# Interface substitutions in a minibinder against an abortive infection protein-like domain

The target was an abortive infection protein-like C-terminal domain-containing protein from Micrococcales, and the binder was an 86-residue minibinder.

Target sequence: MGNRCVGVLEALSAHVYDPAVHCPPGATVPPVDRTDIRIGAYIDQRLPGKSNEELRGLTKKASALSHKMKHSPKADRTTTGITADAVILLANILRRLEDG

Starting binder sequence: DEKEIEESEKILEKYLKKLKEIVKESKGSKFMREIYNKYLKDFEEALEALKKLKNSKSKKDKKKAKWYRIDLLIYKEIMEKLYENE

A model of the two together, with the target as the first chain:
Amino acid sequence: MGNRCVGVLEALSAHVYDPAVHCPPGATVPPVDRTDIRIGAYIDQRLPGKSNEELRGLTKKASALSHKMKHSPKADRTTTGITADAVILLANILRRLEDG
Amino acid sequence: DEKEIEESEKILEKYLKKLKEIVKESKGSKFMREIYNKYLKDFEEALEALKKLKNSKSKKDKKKAKWYRIDLLIYKEIMEKLYENE
Repeated sequence: MGNRCVGVLEALSAHVYDPAVHCPPGATVPPVDRTDIRIGAYIDQRLPGKSNEELRGLTKKASALSHKMKHSPKADRTTTGITADAVILLANILRRLEDG
Repeated sequence: DEKEIEESEKILEKYLKKLKEIVKESKGSKFMREIYNKYLKDFEEALEALKKLKNSKSKKDKKKAKWYRIDLLIYKEIMEKLYENE
């Protein structure tokens, strides 16, 4: 029997994304594998406006690095470590936003 | 539900076994071995925390459990990626 593993980005996306909240009326719901779009929509919804510009930007950059790690070919040890820290930062931010 | 929890625990114990194998088989530097041991410890601690929430019906505890499951995936994927680049 095949072993099916849900990746971190898929788990994060599935946890925070709700089409009823994050998909505009009339728009197409992003596919489940477009975790970048789904997480981005959550970030935009939870961190709206100018007052959140820096935190929204930080969170989106952490998401971008996290997605890059998923698709990156071999990277050196330093880049891999920094990208891993970005994944942890992303998850911690999303968790705190859910609680706020 | 209890069926989903039991299947999840089985999968997570499998991941734990794989992470222990990484620590055992790694030929990395002392620094890398310290990093692997850190993530393994983080994984073990989160797994124990998740197990303590197994029977809670609290909405708050169920949310915590979902985040612990995400934490476990994070530690596993980080260790596996670091090991792949060794």

The site was mostly helical, and the binder engaged it chiefly through helix 3. At one end, binder Lys63, Lys66, Trp67 and Ile70 covered the region around target Leu12, His15 and Glu98. In the middle, binder Ile74 and Ile78 met a nonpolar patch formed by target Val8, Ala84, Val87 and Ile88. At the other end, binder Lys81, Leu82 and Asn85 reached target Met69 and Thr80.

All structures and binding outcomes described here were computed, not measured. Each trial was compared with its parent, the best design up to that point.

## Trial 1: K63A

K63A was predicted to weaken binding. Binder Lys63 had rested against target Glu98, and the alanine variant could not be placed with confidence. A long, positive side chain probably suited this acidic edge better than a methyl group.

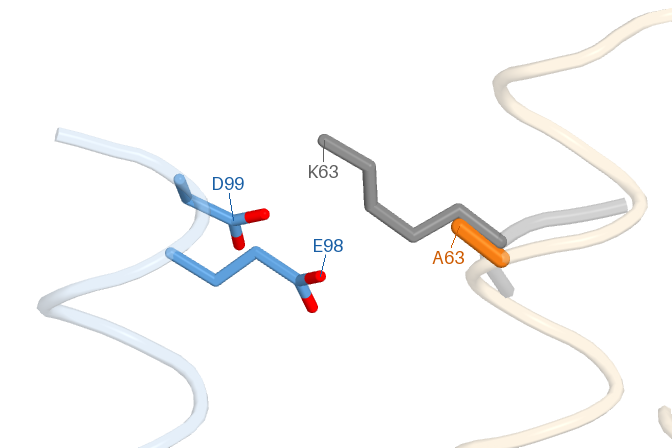
K63A near target Glu98 and Asp99, with the old side chain in gray, the new one in orange and target residues in blue. Each close-up shows one of several predicted models, with close polar atoms joined by dashes; the description keeps to bonds found in a majority of the models.

## Trial 2: D71F/I74V

The calculation strongly disfavored D71F/I74V. In the parent, binder Asp71 formed a salt bridge with target Arg95, and Ile74 lay against target Val8 and Val87. The pair removed a charge and shortened a central side chain, but no reliable binding arrangement emerged, and their effects could not be separated.

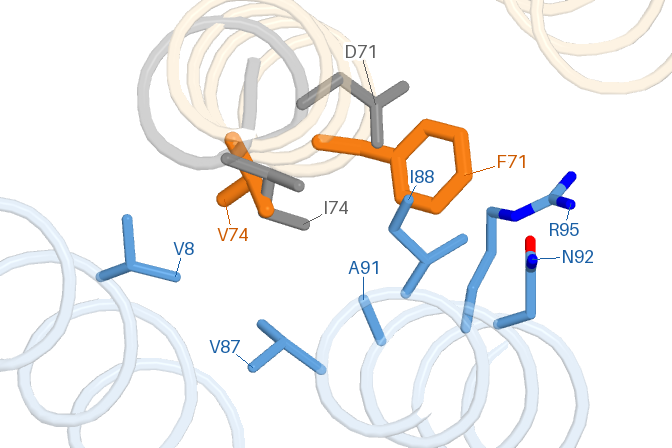
D71F/I74V with target Val8, Val87, Asn92 and Arg95.

## Trial 3: D71Y

D71Y was predicted to strengthen binding and was carried forward. In place of the aspartate's salt bridge to target Arg95, the tyrosine contacted target Ala91 and hydrogen-bonded to Asn92 and Arg95. A ring bearing a hydroxyl group apparently suited a surface that offered both nonpolar and polar partners.

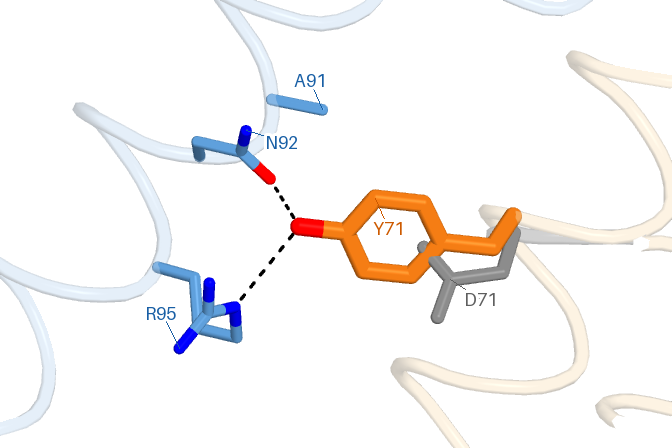
D71Y with target Ala91, Asn92 and Arg95.

## Trial 4: I74L

I74L greatly weakened predicted binding. The parent's isoleucine sat against target Val8 and Val87, whereas the leucine variant had no dependable placement. The two residues share size and nonpolar character but branch differently, suggesting that shape mattered here.

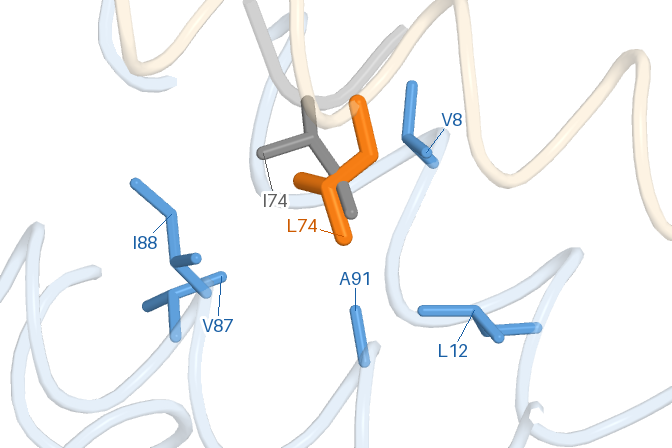
I74L with target Val8, Leu12, Val87 and Ile88.

## Trial 5: I78F

I78F was disfavored by the calculation. Binder Ile78 had contacted target Ala84 and Ile88, while the phenylalanine reached Cys5, Leu9, Met69, Ala84 and Val87. The binder shifted, making some new contacts but losing the Lys66 contact and the Trp67 hydrogen bond with target His15. The ring seemed too bulky for the original arrangement.

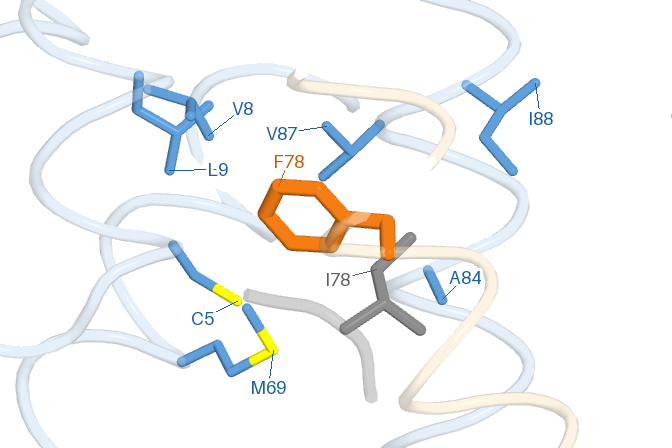
I78F with target Cys5, Leu9, Met69, Ala84, Val87 and Ile88.

## Trial 6: L82F

L82F was predicted to strengthen binding markedly, giving a new parent. Binder Leu82 had touched target Thr80, and the phenylalanine extended that contact to Gly81. Because glycine has no side chain, it probably left an open patch of helix that a flat ring could cover.

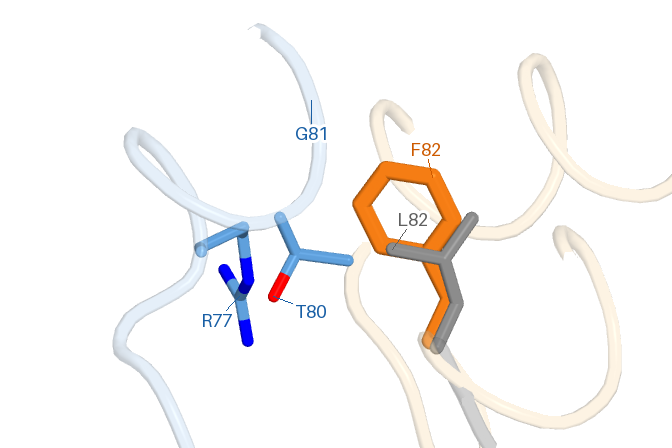
L82F with target Arg77, Thr80 and Gly81.

## Trial 7: Y39W/K81R

Predicted binding fell sharply with Y39W/K81R. In binder helix 2, Tyr39 had only grazed target Ala84 and Ile88, and tryptophan made no consistent contact. Arg81 kept the lysine's contacts with target Met69 and Thr80 and added a hydrogen bond to the Met69 backbone, while binder Met32 lost target Arg77. These modest changes did not account for the size of the penalty or assign it to either substitution.

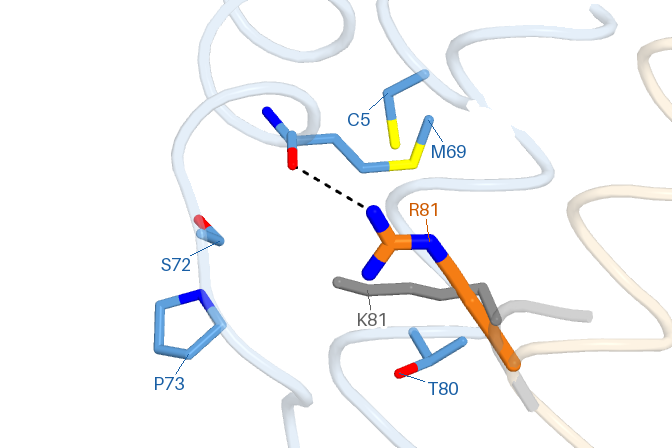
K81R with target Met69, Ser72, Pro73 and Thr80.

## Trial 8: E77T

E77T left predicted binding essentially unchanged and was not retained. Threonine kept the glutamate's contact with target Val8 but not its hydrogen bond to that residue's backbone. Binder Leu73 came against target Gly7 and Val8, possibly offsetting the loss.

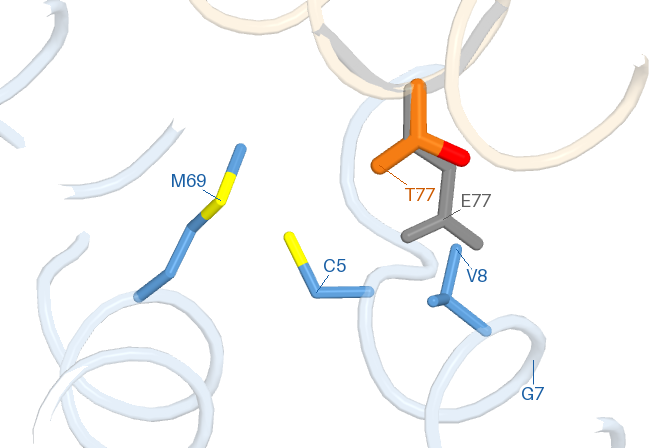
E77T with target Gly7 and Val8.

## Trial 9: K63R

The calculation showed no clear preference for K63R, so the parent stood. Where the lysine had simply contacted target Glu98, arginine formed a salt bridge with it and also contacted and hydrogen-bonded to target His15. The extra interactions brought no evident gain, perhaps because either long, positive side chain sufficed.

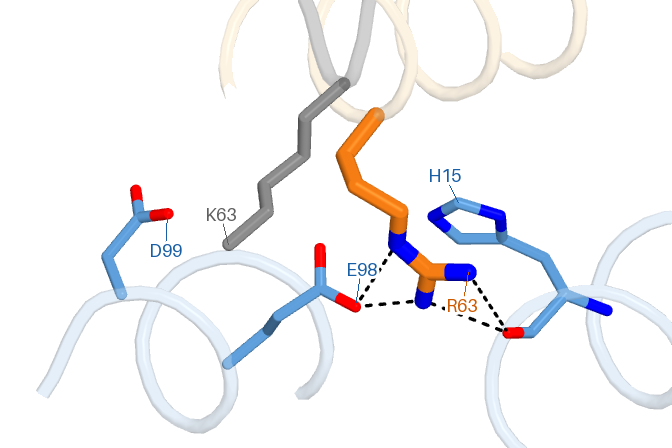
K63R with target His15, Glu98 and Asp99.

## Trial 10: F82A

F82A was predicted to weaken binding. Alanine no longer reached target Thr80 or Gly81, and binder Asn85 lost a hydrogen bond to the backbone of target Ala75. New contacts elsewhere, including binder Phe31 with target Thr80, evidently did not replace the surface the ring had covered.

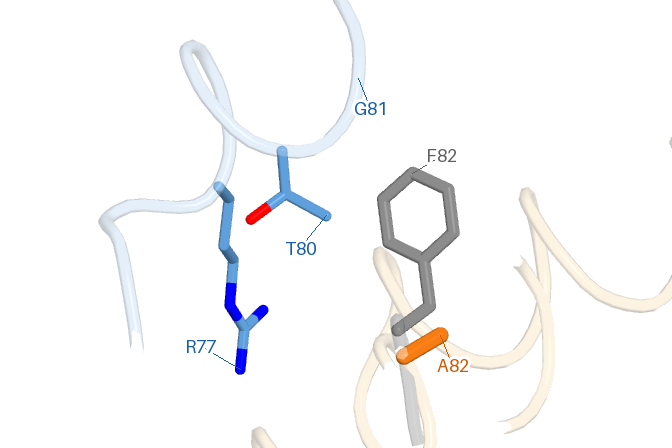
F82A with target Arg77, Thr80 and Gly81.

## Trial 11: I78K/K81N

I78K/K81N was heavily disfavored by the calculation. Binder Lys78 kept target Ala84 and formed a salt bridge with target Asp85, but gave up Ile88. Asn81 kept target Thr80 and lost Met69, and binder Phe82 lost both Thr80 and Gly81. A charge on the nonpolar patch may have been costly, although neither substitution was tested alone.

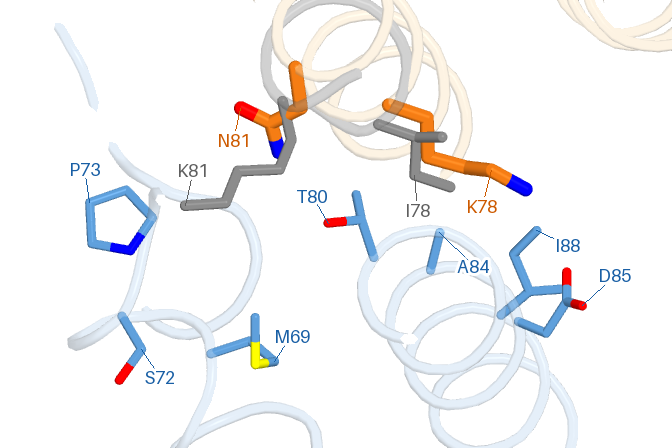
I78K/K81N with target Met69, Thr80, Ala84, Asp85 and Ile88.

## Trial 12: Y71D

The reversion Y71D weakened predicted binding. Aspartate restored the salt bridge to target Arg95 at the expense of the tyrosine's contact with Ala91 and hydrogen bonds to Asn92 and Arg95. As in trial 3, the broader interaction appeared to be worth more than the charge pair.

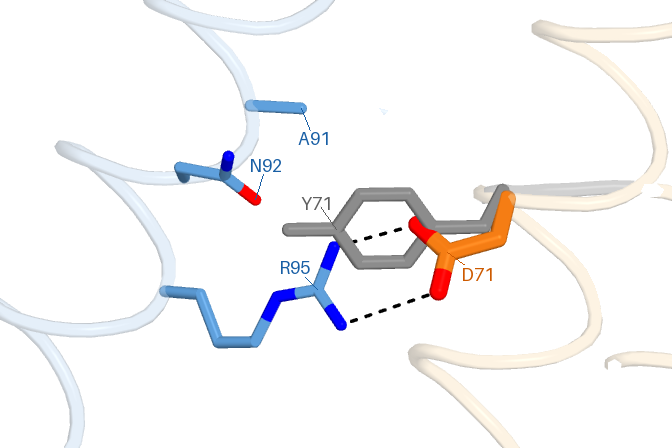
Y71D with target Ala91, Asn92 and Arg95.

## Trial 13: K66Q

A large loss of binding was predicted for K66Q. Glutamine contacted target His15 just as the lysine had, so the local contact did not explain the result. Elsewhere, binder Glu86 gained a salt bridge to target Arg77, while binder Met32, Lys63 and Phe82 lost target Arg77, Glu98 and Gly81, respectively.

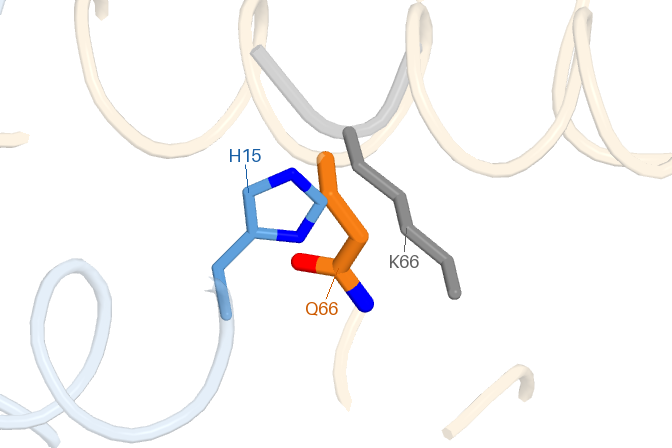
K66Q with target His15.

## Trial 14: K63R/Y71Q

K63R/Y71Q was predicted to weaken binding substantially. Binder Arg63 engaged target His15 and Glu98 as in trial 9, but Gln71 kept none of the tyrosine's interactions with target Ala91, Asn92 and Arg95. Since K63R alone had been neutral on this parent, Y71Q was the likely cause.

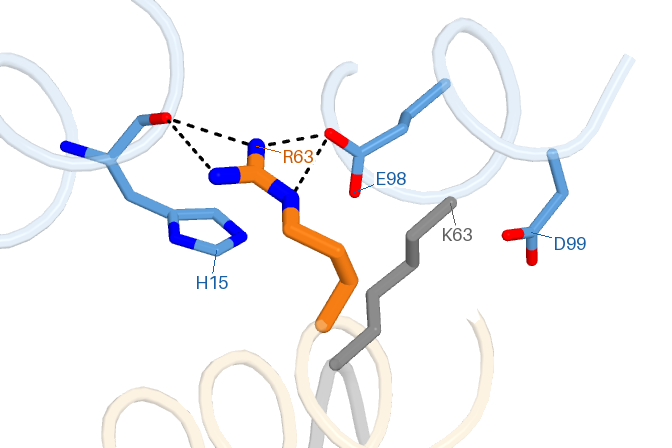
K63R with target His15, Glu98 and Asp99.

## Trial 15: K63R/N85L

The calculation favored K63R/N85L, and both substitutions were carried forward. Binder Arg63 contacted target His15 and formed a salt bridge with Glu98. Leu85 exchanged the asparagine's hydrogen bonds to target Thr80 and the Ala75 backbone for packing against Asp76, Arg77 and Thr80, while binder Met32 lost Arg77. Given the neutral result for K63R alone, the gain probably came from leucine covering the nonpolar portions of these polar residues.

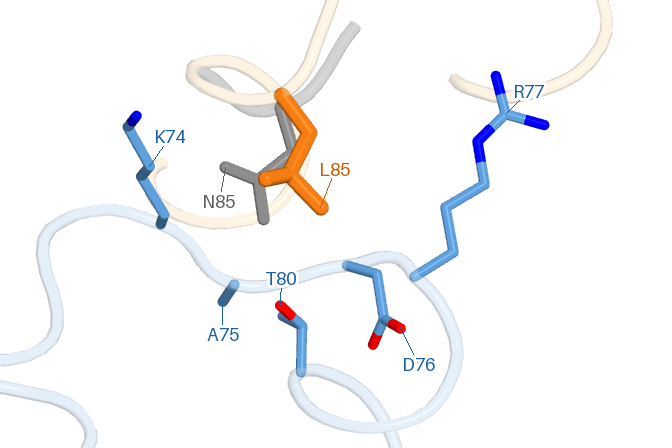
N85L with target Ala75, Asp76, Arg77 and Thr80.

## Trial 16: K81E

K81E was strongly disfavored by the calculation. Binder Lys81 had lain against target Met69, whereas the glutamate only brushed target Met1. The binder moved, bringing its Phe82 against target Ala84 and separating its Leu85 from target Thr80. That displacement may have mattered more than the charge reversal itself.

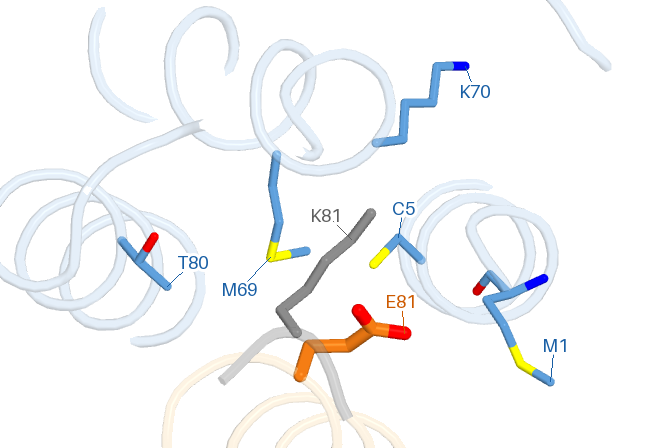
K81E with target Met1, Met69, Lys70 and Thr80.

## Trial 17: I78F

On the current parent, I78F was predicted to weaken binding severely. The ring left the isoleucine's partners, target Ala84 and Ile88, for Cys5, Leu9, Ser66, Lys70 and Val87. The binder again shifted and lost interactions with target His15, and its Lys76 came near the like-charged target Arg4. Bulk at this position again appeared to disturb the distant end of the interface.

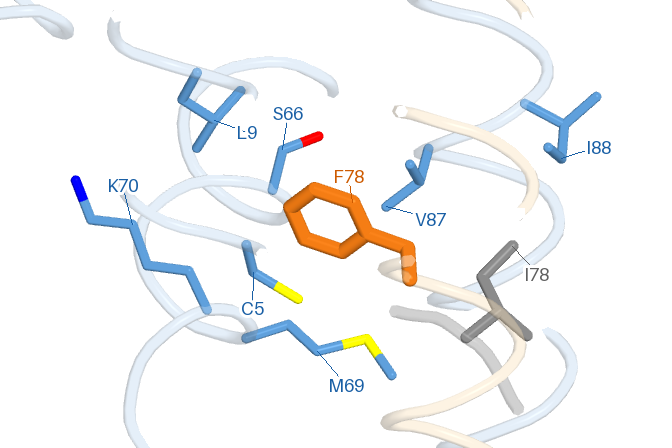
I78F with target Cys5, Leu9, Ser66, Lys70, Val87 and Ile88.

## Trial 18: K64E/K81E

K64E/K81E made little difference to predicted binding and was not adopted. Binder position 64 had no stable target contact before or after. Glu81 kept the lysine's contact with target Met69, and binder Met32 regained target Arg77. The contacts did not reveal why K64E offset the penalty seen in trial 16, but a positive charge at position 81 was evidently not essential.

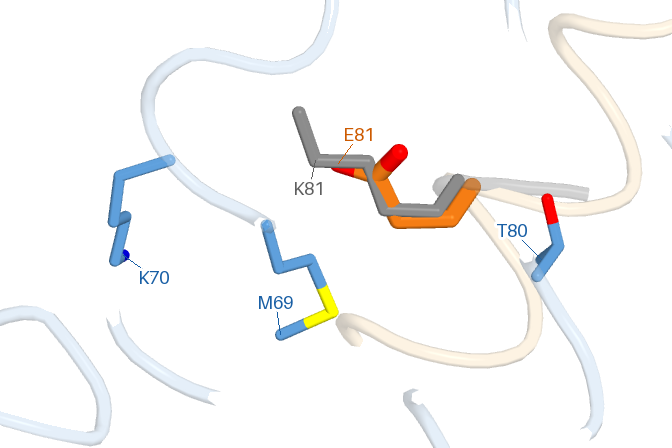
K81E with target Met69, Lys70 and Thr80.

## Trial 19: R63S/Y71Q

R63S/Y71Q produced a steep drop in predicted binding. Binder Ser63 hydrogen-bonded to target Glu98 but lacked the arginine's salt bridge and His15 contact. Gln71 again failed to engage target Ala91, Asn92 or Arg95, and binder Phe82 lost target Gly81. Trial 14 implicated Y71Q, though the serine may also have contributed.

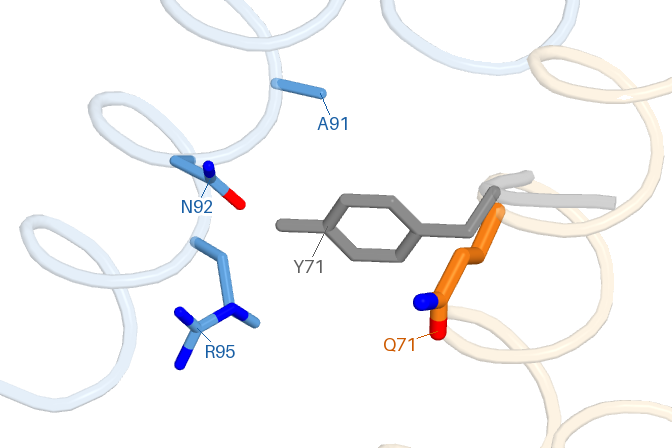
Y71Q with target Ala91, Asn92 and Arg95.

## The final design

The best design came from trial 15 and carried K63R/D71Y/L82F/N85L. The calculation favored it strongly over the starting binder and modelled its interface with confidence.

Final binder sequence: DEKEIEESEKILEKYLKKLKEIVKESKGSKFMREIYNKYLKDFEEALEALKKLKNSKSKKDKRKAKWYRIYLLIYKEIMEKFYELE

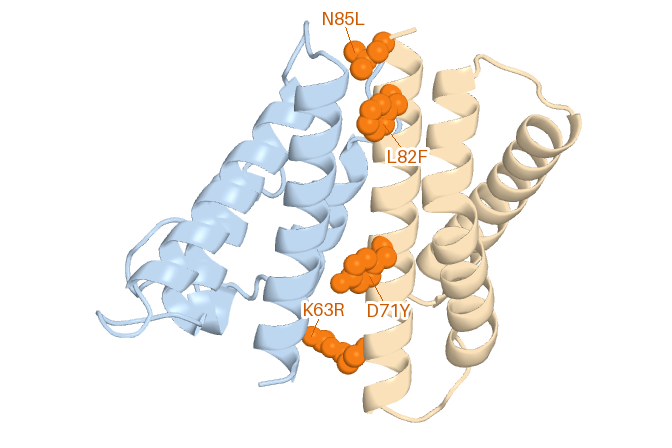
The final complex, with the target in pale blue, the binder in pale orange and side chains that differ from the start as orange spheres.

## What the target wants from a binder

The predictions favored a helix with a closely fitted nonpolar center and aromatic side chains on either side. In the center, isoleucine was preferred at binder position 74, against target Val8 and Val87, and at 78, against target Ala84 and Ile88. Tyrosine suited binder position 71, where it combined packing on target Ala91 with hydrogen bonds to Asn92 and Arg95. Around target Thr80, the calculation favored nonpolar coverage by phenylalanine at binder position 82 and probably leucine at 85.

Near target His15 and Glu98, it favored lysine or arginine at binder position 63 and lysine over glutamine at 66. Binder Trp67 and Ile70 also carried this end of the modelled interface, although neither was varied. Binder position 77 tolerated threonine, while the effect of changing Lys81 depended on the rest of the sequence.

The changes to avoid, by these predictions, were leucine at binder position 74, phenylalanine at 78, alanine at 63 or 82, and aspartate or glutamine at 71. An added hydrogen bond or salt bridge did not by itself signal stronger predicted binding, and variants that shifted the binder were disfavored despite their new contacts.